# Replacements in a minibinder against NADH-quinone oxidoreductase subunit C

The target is subunit C of NADH-quinone oxidoreductase from Bacillota, or possibly one domain of it.

Target sequence: MIEKATALVEELSKKFDYVEVNEQSTVIIPADKLLEFMQALRDDYGMDFLTNETAADYPSENKFEVIYNISSIEKGFTIMVKTSVDRDNPELPSVFPIWGGANWQEREIYDLMGIVFTGHPNLVRILMPYDYEGHPLRKDFQWKGGRE

Starting binder, 94 residues with three helices: GLSEEEVVKGYQERKNERRAEALEKLFERPPNYSIERIEREKEKQKEDIKEEVKDYVPKYRPKVRKLLMAQAEAQIKVVEEFGEEVLEELKKRQ

Structure prediction before any mutation:
């Protein structure tokens, strides 16, 4: 399992000149290569299931990271892919057209972090009320209600 | 291969910290939750799964359906528990 994931990650780093790999064998890619890379993962490498998509806030670096766990259903292994977006203009293409399992996961990220996934079919809040102002998992979020 | 348990566990491991943090920040503003909204979202997700399954080759479709349903059930549980935990926390603070 880990050997298959590591072998694929090394192959990807040789195939795609924009791929970086860290010491945990995480694939790191530029945001403007996201859909090209992810489509190739599904079509050319058989990575056909999005197990998880989440995000982390790094205010000191003025960025969000978006993290994807992508699996092969038949072979049963998973790789991790990360990309970064500018915190001041947090937009990233949705991977919903590639893996429909992204639907609610991207809505959760939008709801809590405020990252906009372009091309998502219905990007509305799912945990917070529809009219809630702000994105409560941002590290600089300040609660405005509840006083008095 | 990929199992339903792995799908559910992977989702829950990634979401639990974020969910707990969101709950902590919400307790000073009561949420305006609608049960009808949650039920409509559940039904739409089931419909979306039927369409997603069609993107797979036929021999994998039964397994894909099971995996997508397990993932959806885990996601729905997180949403439902979030609402219940927020309401319960608000009761403690009154």
């Amino acid at each position: 399992m880990i050997e298959k994931a590591t072998a694929l990650v090394e192959e990807l780093s040789k195939k795609f000149d924009y791929v970086e790999v860290n010491e945990q064998s995480t694939v790191i890619i530029p945001a403007d290569k996201l859909l090209e890379f992810m489509q190739a993962l599904r079509d050319d490498y058989g990575m056909d299931f999005l197990t998880n998509e989440t995000a982390a806030d790094y205010p000191s670096e003025n960025k969000f990271e978006v993290i994807y766990n992508i699996s092969s259903i038949e072979k049963g292994f998973t790789i991790m892919v990360k990309t970064s977006v500018d915190r001041d203009n947090p937009e990233l293409p949705s991977v919903f057209p590639i893996w429909g399992g992204a639907n609610w996961q991207e809505r959760e990220i939008y709801d809590l972090m405020g990252i906009v996934f372009t091309g998502h079919p219905n990007l509305v809040r799912i945990l917070m009320p529809y009219d809630y102002e702000g994105h409560p998992l941002r590290k600089d979020f300040q609660w405005k209600g509840g006083r008095e | 291969g990929l199992s339903e348990e792995e799908v559910v566990k992977g989702y829950q491991e990634r979401k639990n910290e974020r969910r707990a943090e969101a709950l902590e920040k919400l307790f000073e503003r009561p949420p305006n939750y609608s049960i009808e909204r949650i039920e409509r979202e559940k039904e739409k997700q089931k419909e979306d799964i039927k369409e997603e399954v069609k993107d797979y080759v036929p021999k994998y479709r039964p397994k894909v359906r099971k995996l997508l349903m397990a993932q959806a059930e885990a996601q729905i549980k997180v949403v439902e528990e979030f609402g219940e935990e927020v309401l319960e926390e608000l009761k403690k603070r009154q």

The target's site includes strands around F49 and N52, a helix bearing W104, R107 and E108, and a loop stretch from R125 to L137. All structures and outcomes here are computed predictions, not experimental measurements.

Each mutant is made from, and compared with, the parent sequence, meaning the best design so far. Replacements are always in the binder.

## R18E

Problem: R18, in the first helix, rests against target L137. What does reversing its charge do?

Solution: The modelled interaction gets much stronger, and this mutant becomes the parent sequence. E18 still meets target L137, while binder R14 gains a hydrogen bond to target N52. Glutamate may help position that arginine, one helical turn away.

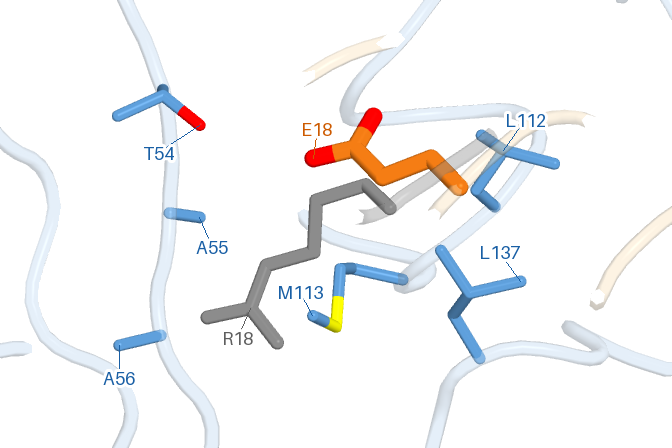
R18E near target L112 and L137, with the old side chain gray, the new one orange and target residues blue. Throughout, dashed lines are the polar contacts of just the one model drawn; a bond that most other predictions lack is treated as absent in the text.

## L2M

Problem: Loop residue L2 touches target F49, S71 and I73, with a backbone hydrogen bond to I73. How does methionine compare?

Solution: The prediction is about level, so the parent sequence stays. M2 has the same neighbors without the hydrogen bond, suggesting that either hydrophobic side chain serves.

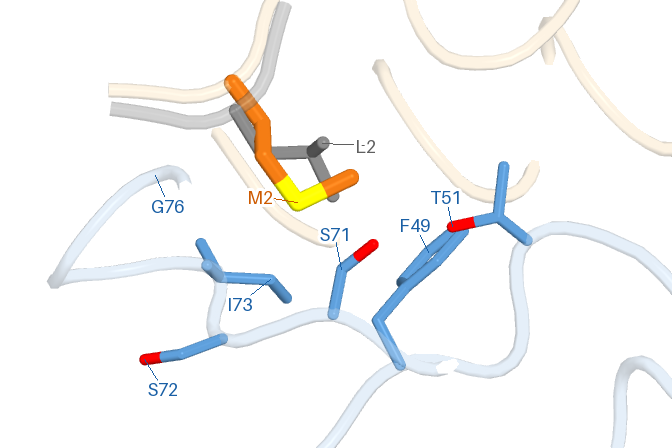
L2M beside target F49, S71 and I73.

## R14P

Problem: R14, in the first helix, hydrogen-bonds to target N52. What happens with proline?

Solution: The modelled interface deteriorates sharply, and R14 is kept. P14 hardly reaches target N52, and proline, lacking a backbone amide hydrogen, probably disturbs the helix too.

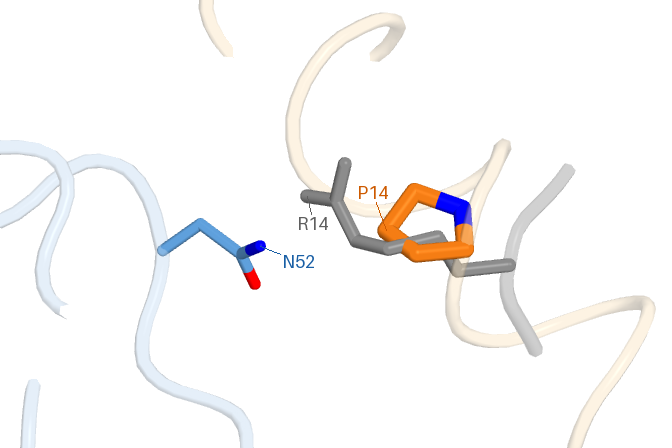
R14P next to target N52.

## A22Y and F82Y

Problem: First-helix A22 grazes target L112, M128 and L137, while third-helix F82 contacts target L127. How do tyrosines fare at both?

Solution: The mutant comes out behind in the prediction and is dropped. Y22 lies against target L112 and L137, and Y82 against target L127 and M128. Hydroxyl groups may suit this nonpolar patch poorly, but neither replacement is tested alone.

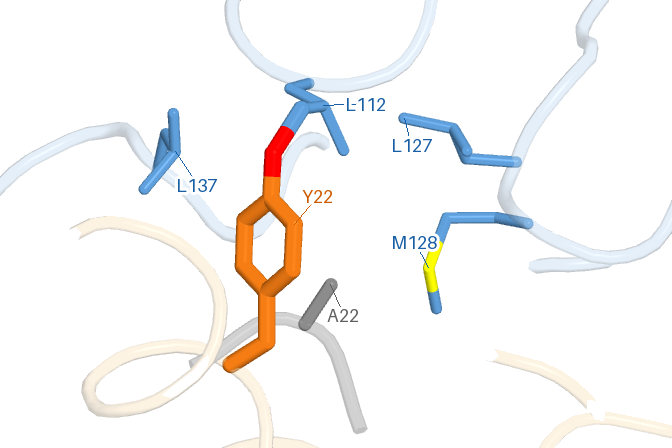
A22Y among target L112, M128 and L137.

## R14E and R29G

Problem: R14 bonds to target N52, and loop residue R29 leans on target W143. What follows from glutamate and glycine, respectively?

Solution: The pair is predicted to weaken binding greatly, so both arginines stay. E14 hydrogen-bonds to target N52 and N69, but G29 scarcely meets target W143. Lost packing, a looser loop or the changed charge could be responsible.

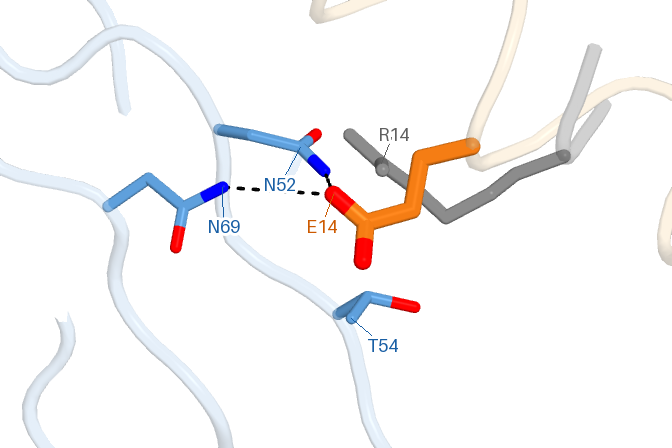
R14E with target N52, T54 and N69.

## E18R and I76L

Problem: E18 touches target L137, and third-helix I76 touches target W104. What if arginine returns at 18 and leucine enters at 76?

Solution: This mutant falls far behind in the prediction and is discarded. It has no reliable placement on the target. The reversal probably forfeits the earlier gain, and since the starting binder docks with R18, leucine may add to the loss.

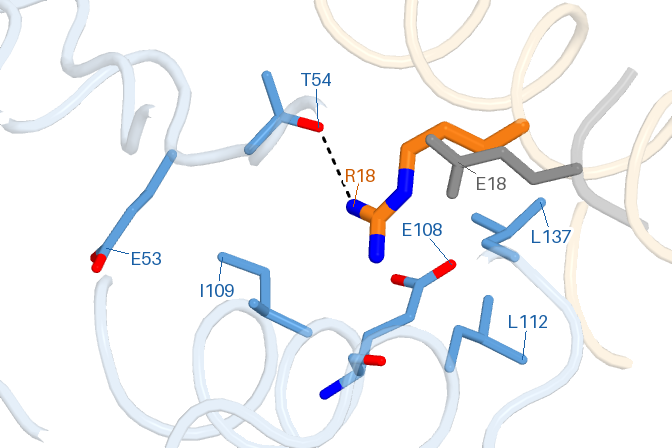
E18R near target E108, L112 and L137.

## K15R

Problem: First-helix K15 forms a salt bridge with target E108. What does arginine do here?

Solution: The modelled interaction gets much weaker, and K15 remains. R15 keeps the bridge and adds hydrogen bonds to target Q105 and the E53 backbone, but binder R14 loses its bond to target N52. The bulkier group may displace its neighbor, though the contacts hardly explain so large a loss.

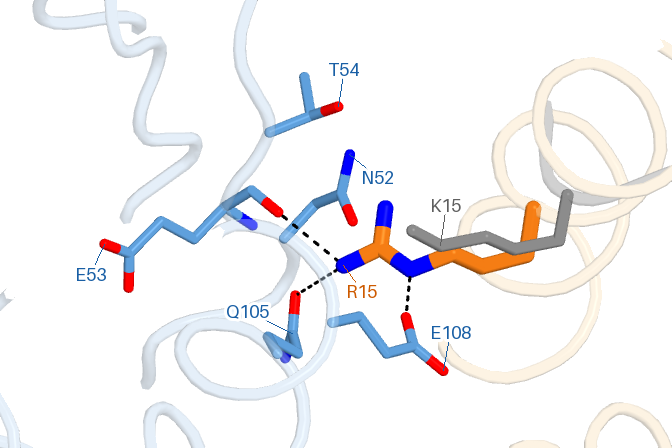
K15R beside target E53, Q105 and E108.

## G1R and L26Y

Problem: Terminal G1 brushes target I73, E74 and G76, while first-helix L26 nestles against target M128, P129 and Y132. How do arginine and tyrosine compare?

Solution: The mutant is expected to be a far weaker binder and is set aside. Its bound arrangement is uncertain. Tyrosine might crowd the target loop, but G1R cannot be excluded.

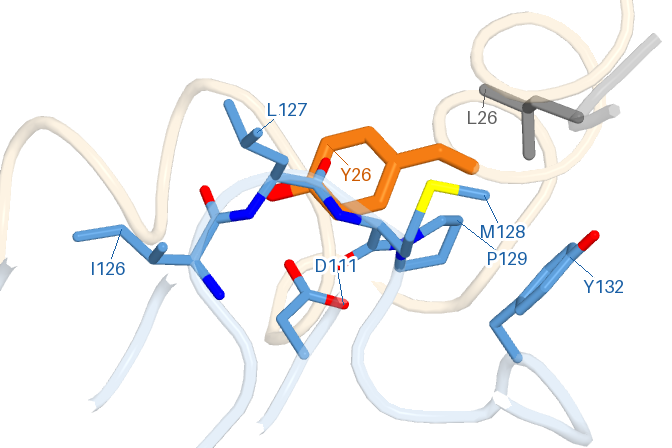
L26Y laid onto the parent's pose, near target M128, P129 and Y132.

## K25F

Problem: First-helix K25 contacts target P136 and F141 and makes backbone-involving hydrogen bonds with target Y132 and P136. What does phenylalanine change?

Solution: The modelled interface deteriorates greatly, so lysine stays. F25 touches target P136, F141 and W143, but the hydrogen bonds vanish, and binder L26 loses target P129 and Y132. Aromatic packing apparently cannot replace the polar anchoring.

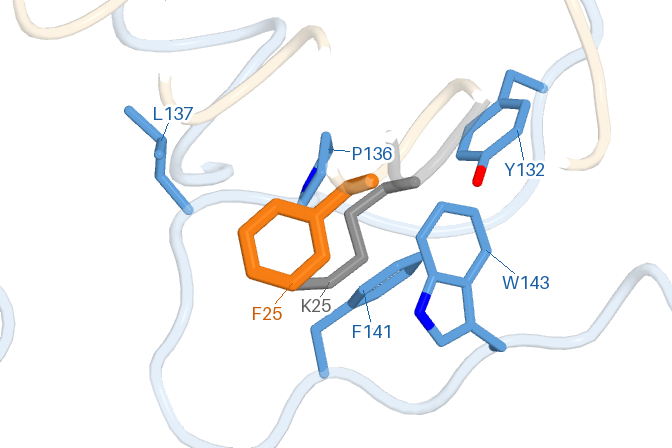
K25F beside target P136, F141 and W143.

## E6T and Q45E

Problem: First-helix E6 skims target G76, and second-helix Q45 rests on target W104. What comes of threonine and glutamate?

Solution: Predicted binding is essentially unchanged, and the parent sequence stands. T6 makes no lasting contact, while E45 keeps target W104 and adds a hydrogen bond to target N103. The cost of desolvating a charge may offset that bond.

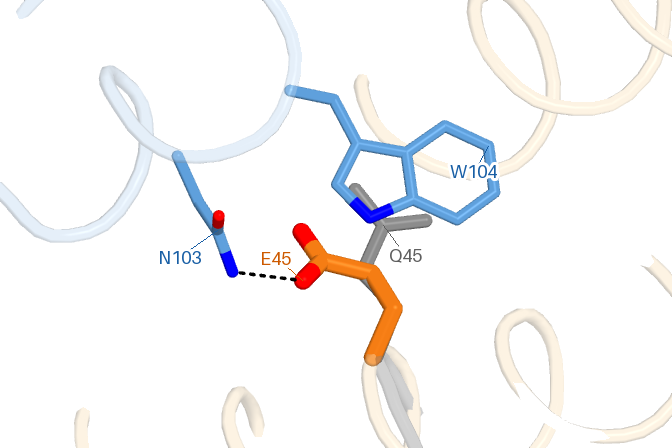
Q45E with target N103 and W104.

## K25V

Problem: K25 engages target Y132, P136 and F141. How does the smaller valine do?

Solution: It is predicted to weaken binding and is not kept. V25 still touches target P136 and F141 but, like phenylalanine, loses the hydrogen bonds, again suggesting that they matter.

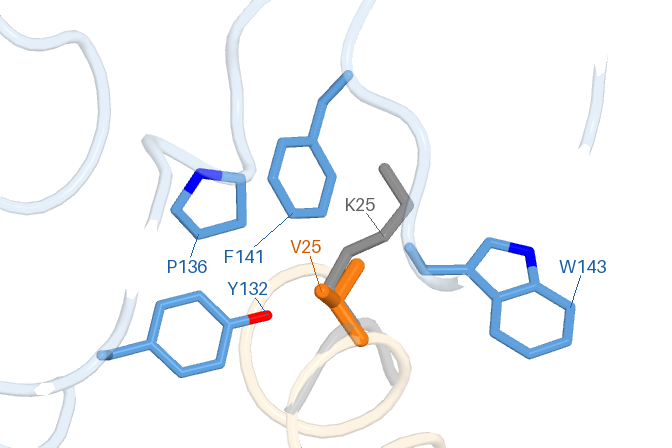
K25V near target Y132, P136 and F141.

## Y33K and R37M

Problem: Loop residue Y33 lies on target P129, while second-helix R37 hydrogen-bonds to target Y130 and the M128 backbone. What do lysine and methionine bring?

Solution: The modelled interaction gets far weaker, and neither is retained. K33 bonds to the target R125 backbone and touches I126 and Y130, whereas M37 merely contacts target Y130. Losing arginine's hydrogen bonds is a plausible cause, though not an isolated one.

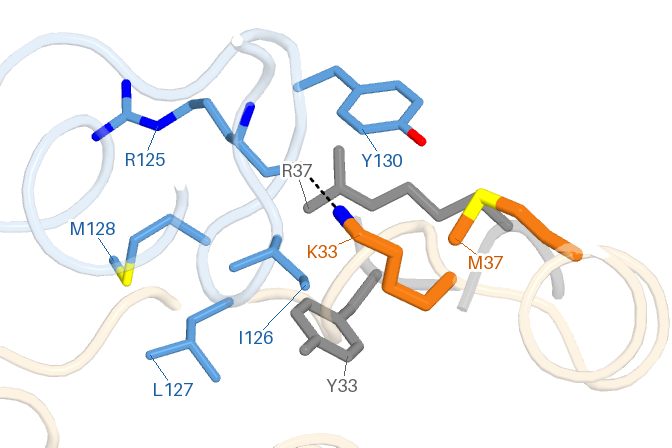
Y33K and R37M near target R125, M128 and Y130, with the old binder laid onto the new pose.

## E6Y and L68D

Problem: E6 lightly meets target G76, and third-helix L68 sits against target F49. What is the effect of tyrosine and aspartate?

Solution: The mutant lands far behind in the prediction and is dropped. No dependable complex emerges. A charge against the target F49 ring is the likelier culprit, although E6Y may contribute.

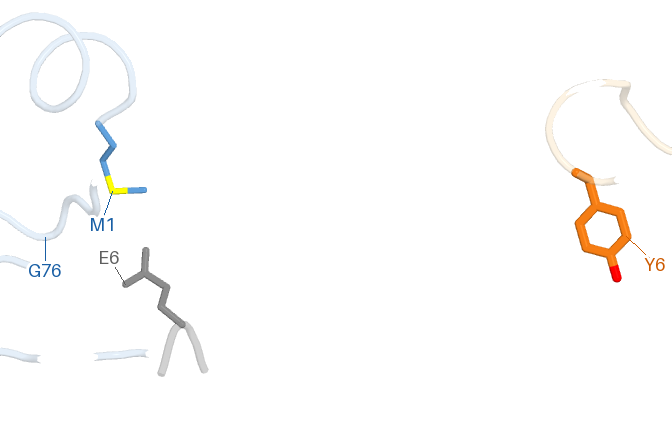
E6Y laid onto the parent's pose, near target M1 and G76.

## E41N

Problem: Second-helix E41 touches target W104 and forms a salt bridge with target R107. How does asparagine compare?

Solution: This replacement is predicted to weaken binding severely, so E41 stays. N41 retains target W104 and bonds to the target I126 backbone, but the bridge disappears and distant binder L2 loses target I73. The charge probably helps hold this pose.

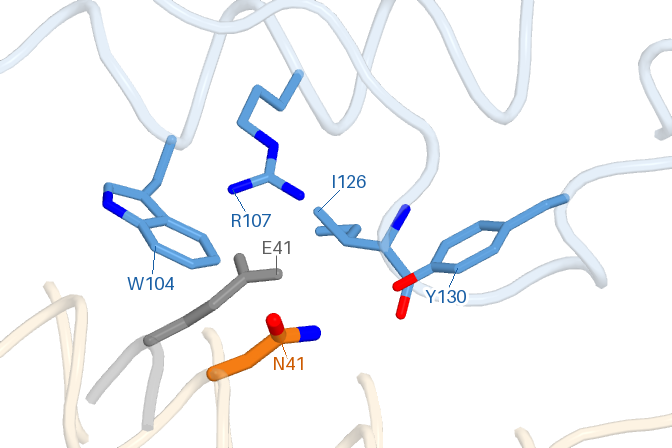
E41N among target W104, R107 and I126.

## L26M and Q45R

Problem: L26 contacts target M128, P129 and Y132, and Q45 contacts target W104. What happens with methionine and arginine?

Solution: The modelled interaction holds about steady, leaving the parent sequence in place. M26 keeps target M128 and P129, and R45 stays on target W104. Enough packing seems to survive.

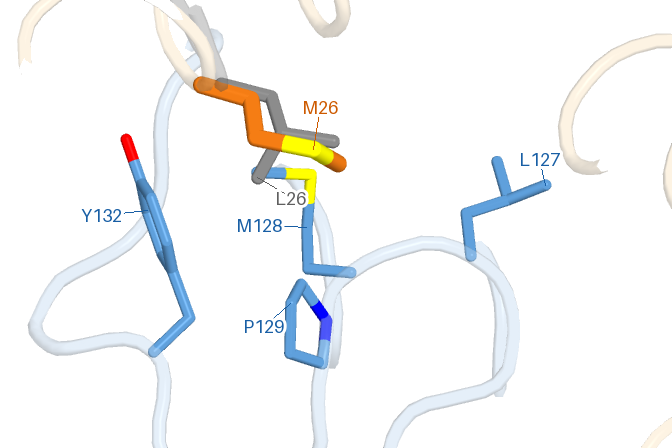
L26M beside target M128, P129 and Y132.

## A22F and Q45R

Problem: A22 sits at the fringe of target L112, M128 and L137, and Q45 lies on target W104. How do phenylalanine and arginine fare together?

Solution: The modelled interface improves, giving a new parent sequence. The binder shifts: F22 contacts target L112, L127, M128 and P136, while R45 lies along target I126, L127 and Y130, bonding to the L127 and M128 backbone. Since Q45R brings no gain alongside L26M, phenylalanine may encourage a pose in which arginine reaches those carbonyls.

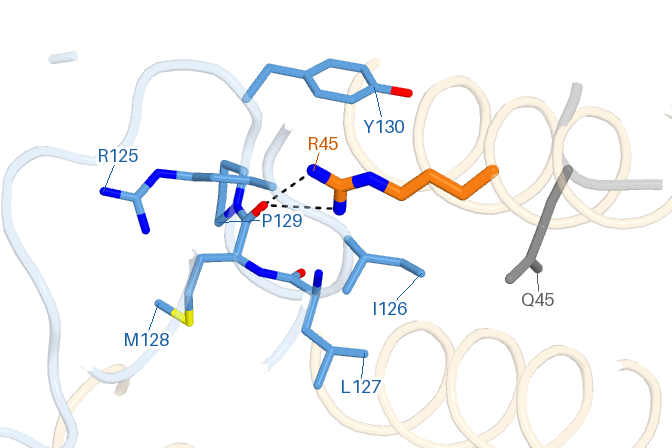
Q45R near target I126, L127, M128 and Y130, with the old binder laid onto the new pose.

## R45E and Q71Y

Problem: R45 bonds to the target loop, while third-helix Q71 touches target F49 and bonds to the L50 backbone. What do glutamate and tyrosine do?

Solution: A much weaker binder is expected, so the parent sequence stays. The mutant cannot be placed with confidence. Glutamate, tolerated in the earlier pose, cannot donate the hydrogen bonds this one seems to need, and tyrosine may also disrupt the strand contact.

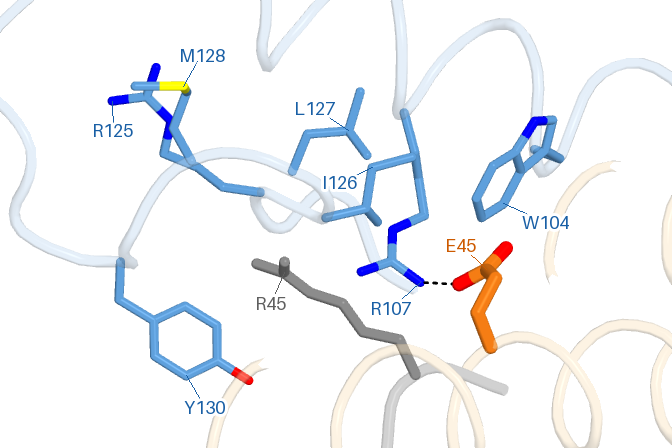
R45E near target R125, L127 and M128.

## F22A and P30L

Problem: F22 contacts target L112, L127, M128 and P136, and loop residue P30 just reaches target W143. What follows from alanine and leucine?

Solution: The mutant comes out far ahead in the prediction and is carried forward. A22 touches target L112 and P136, and L30 has no persistent partner. Binder R19 gains a salt bridge to target E108, and binder L26 regains target P129 and Y132. Less bulk or a freer loop may let the first helix settle, but their effects cannot be separated.

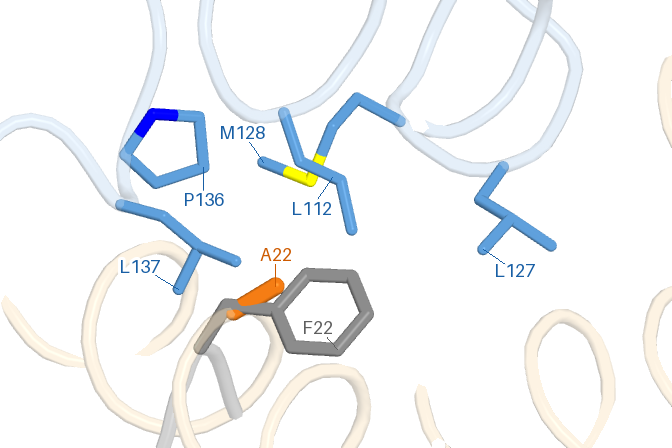
F22A among target L112, M128 and P136.

## What this target wants from a binder

The best design carries R18E, P30L and Q45R and is expected to be a far stronger binder than the start.

Final sequence: GLSEEEVVKGYQERKNEERAEALEKLFERLPNYSIERIEREKEKRKEDIKEEVKDYVPKYRPKVRKLLMAQAEAQIKVVEEFGEEVLEELKKRQ

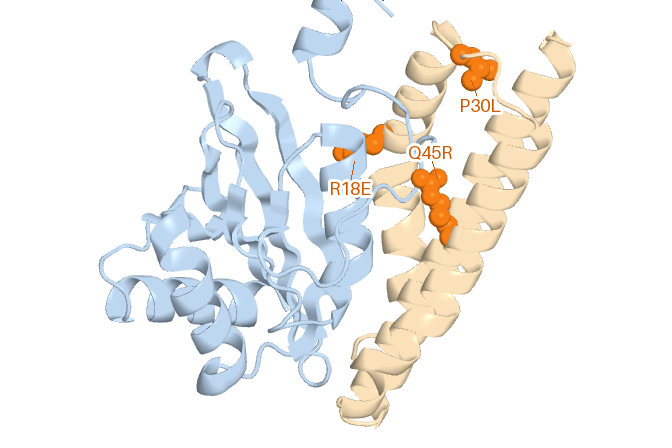
The final complex, with the target pale blue, the binder pale orange and side chains that differ from the start as orange spheres.

The predictions favor hydrophobic binder residues over the target's nonpolar patches: L2, L67 and L68 on target F49, I49 and Y56 on target W104, and L26 and F82 on target M128. They also favor glutamate at binder positions 18 and 41, lysine at 15 and 25, and hydrogen-bond donors facing target backbone, namely R45 and Q71. Small A22 and loop residue L30 are favored as a pair.

The predictions disfavor proline at binder position 14, arginine at 15, hydrophobic replacements at 25 and asparagine at 41, all tested before the pose shifts. Paired replacements also advise caution with tyrosine at 22, 26, 71 or 82, and with acids at 68 or, in the final pose, 45.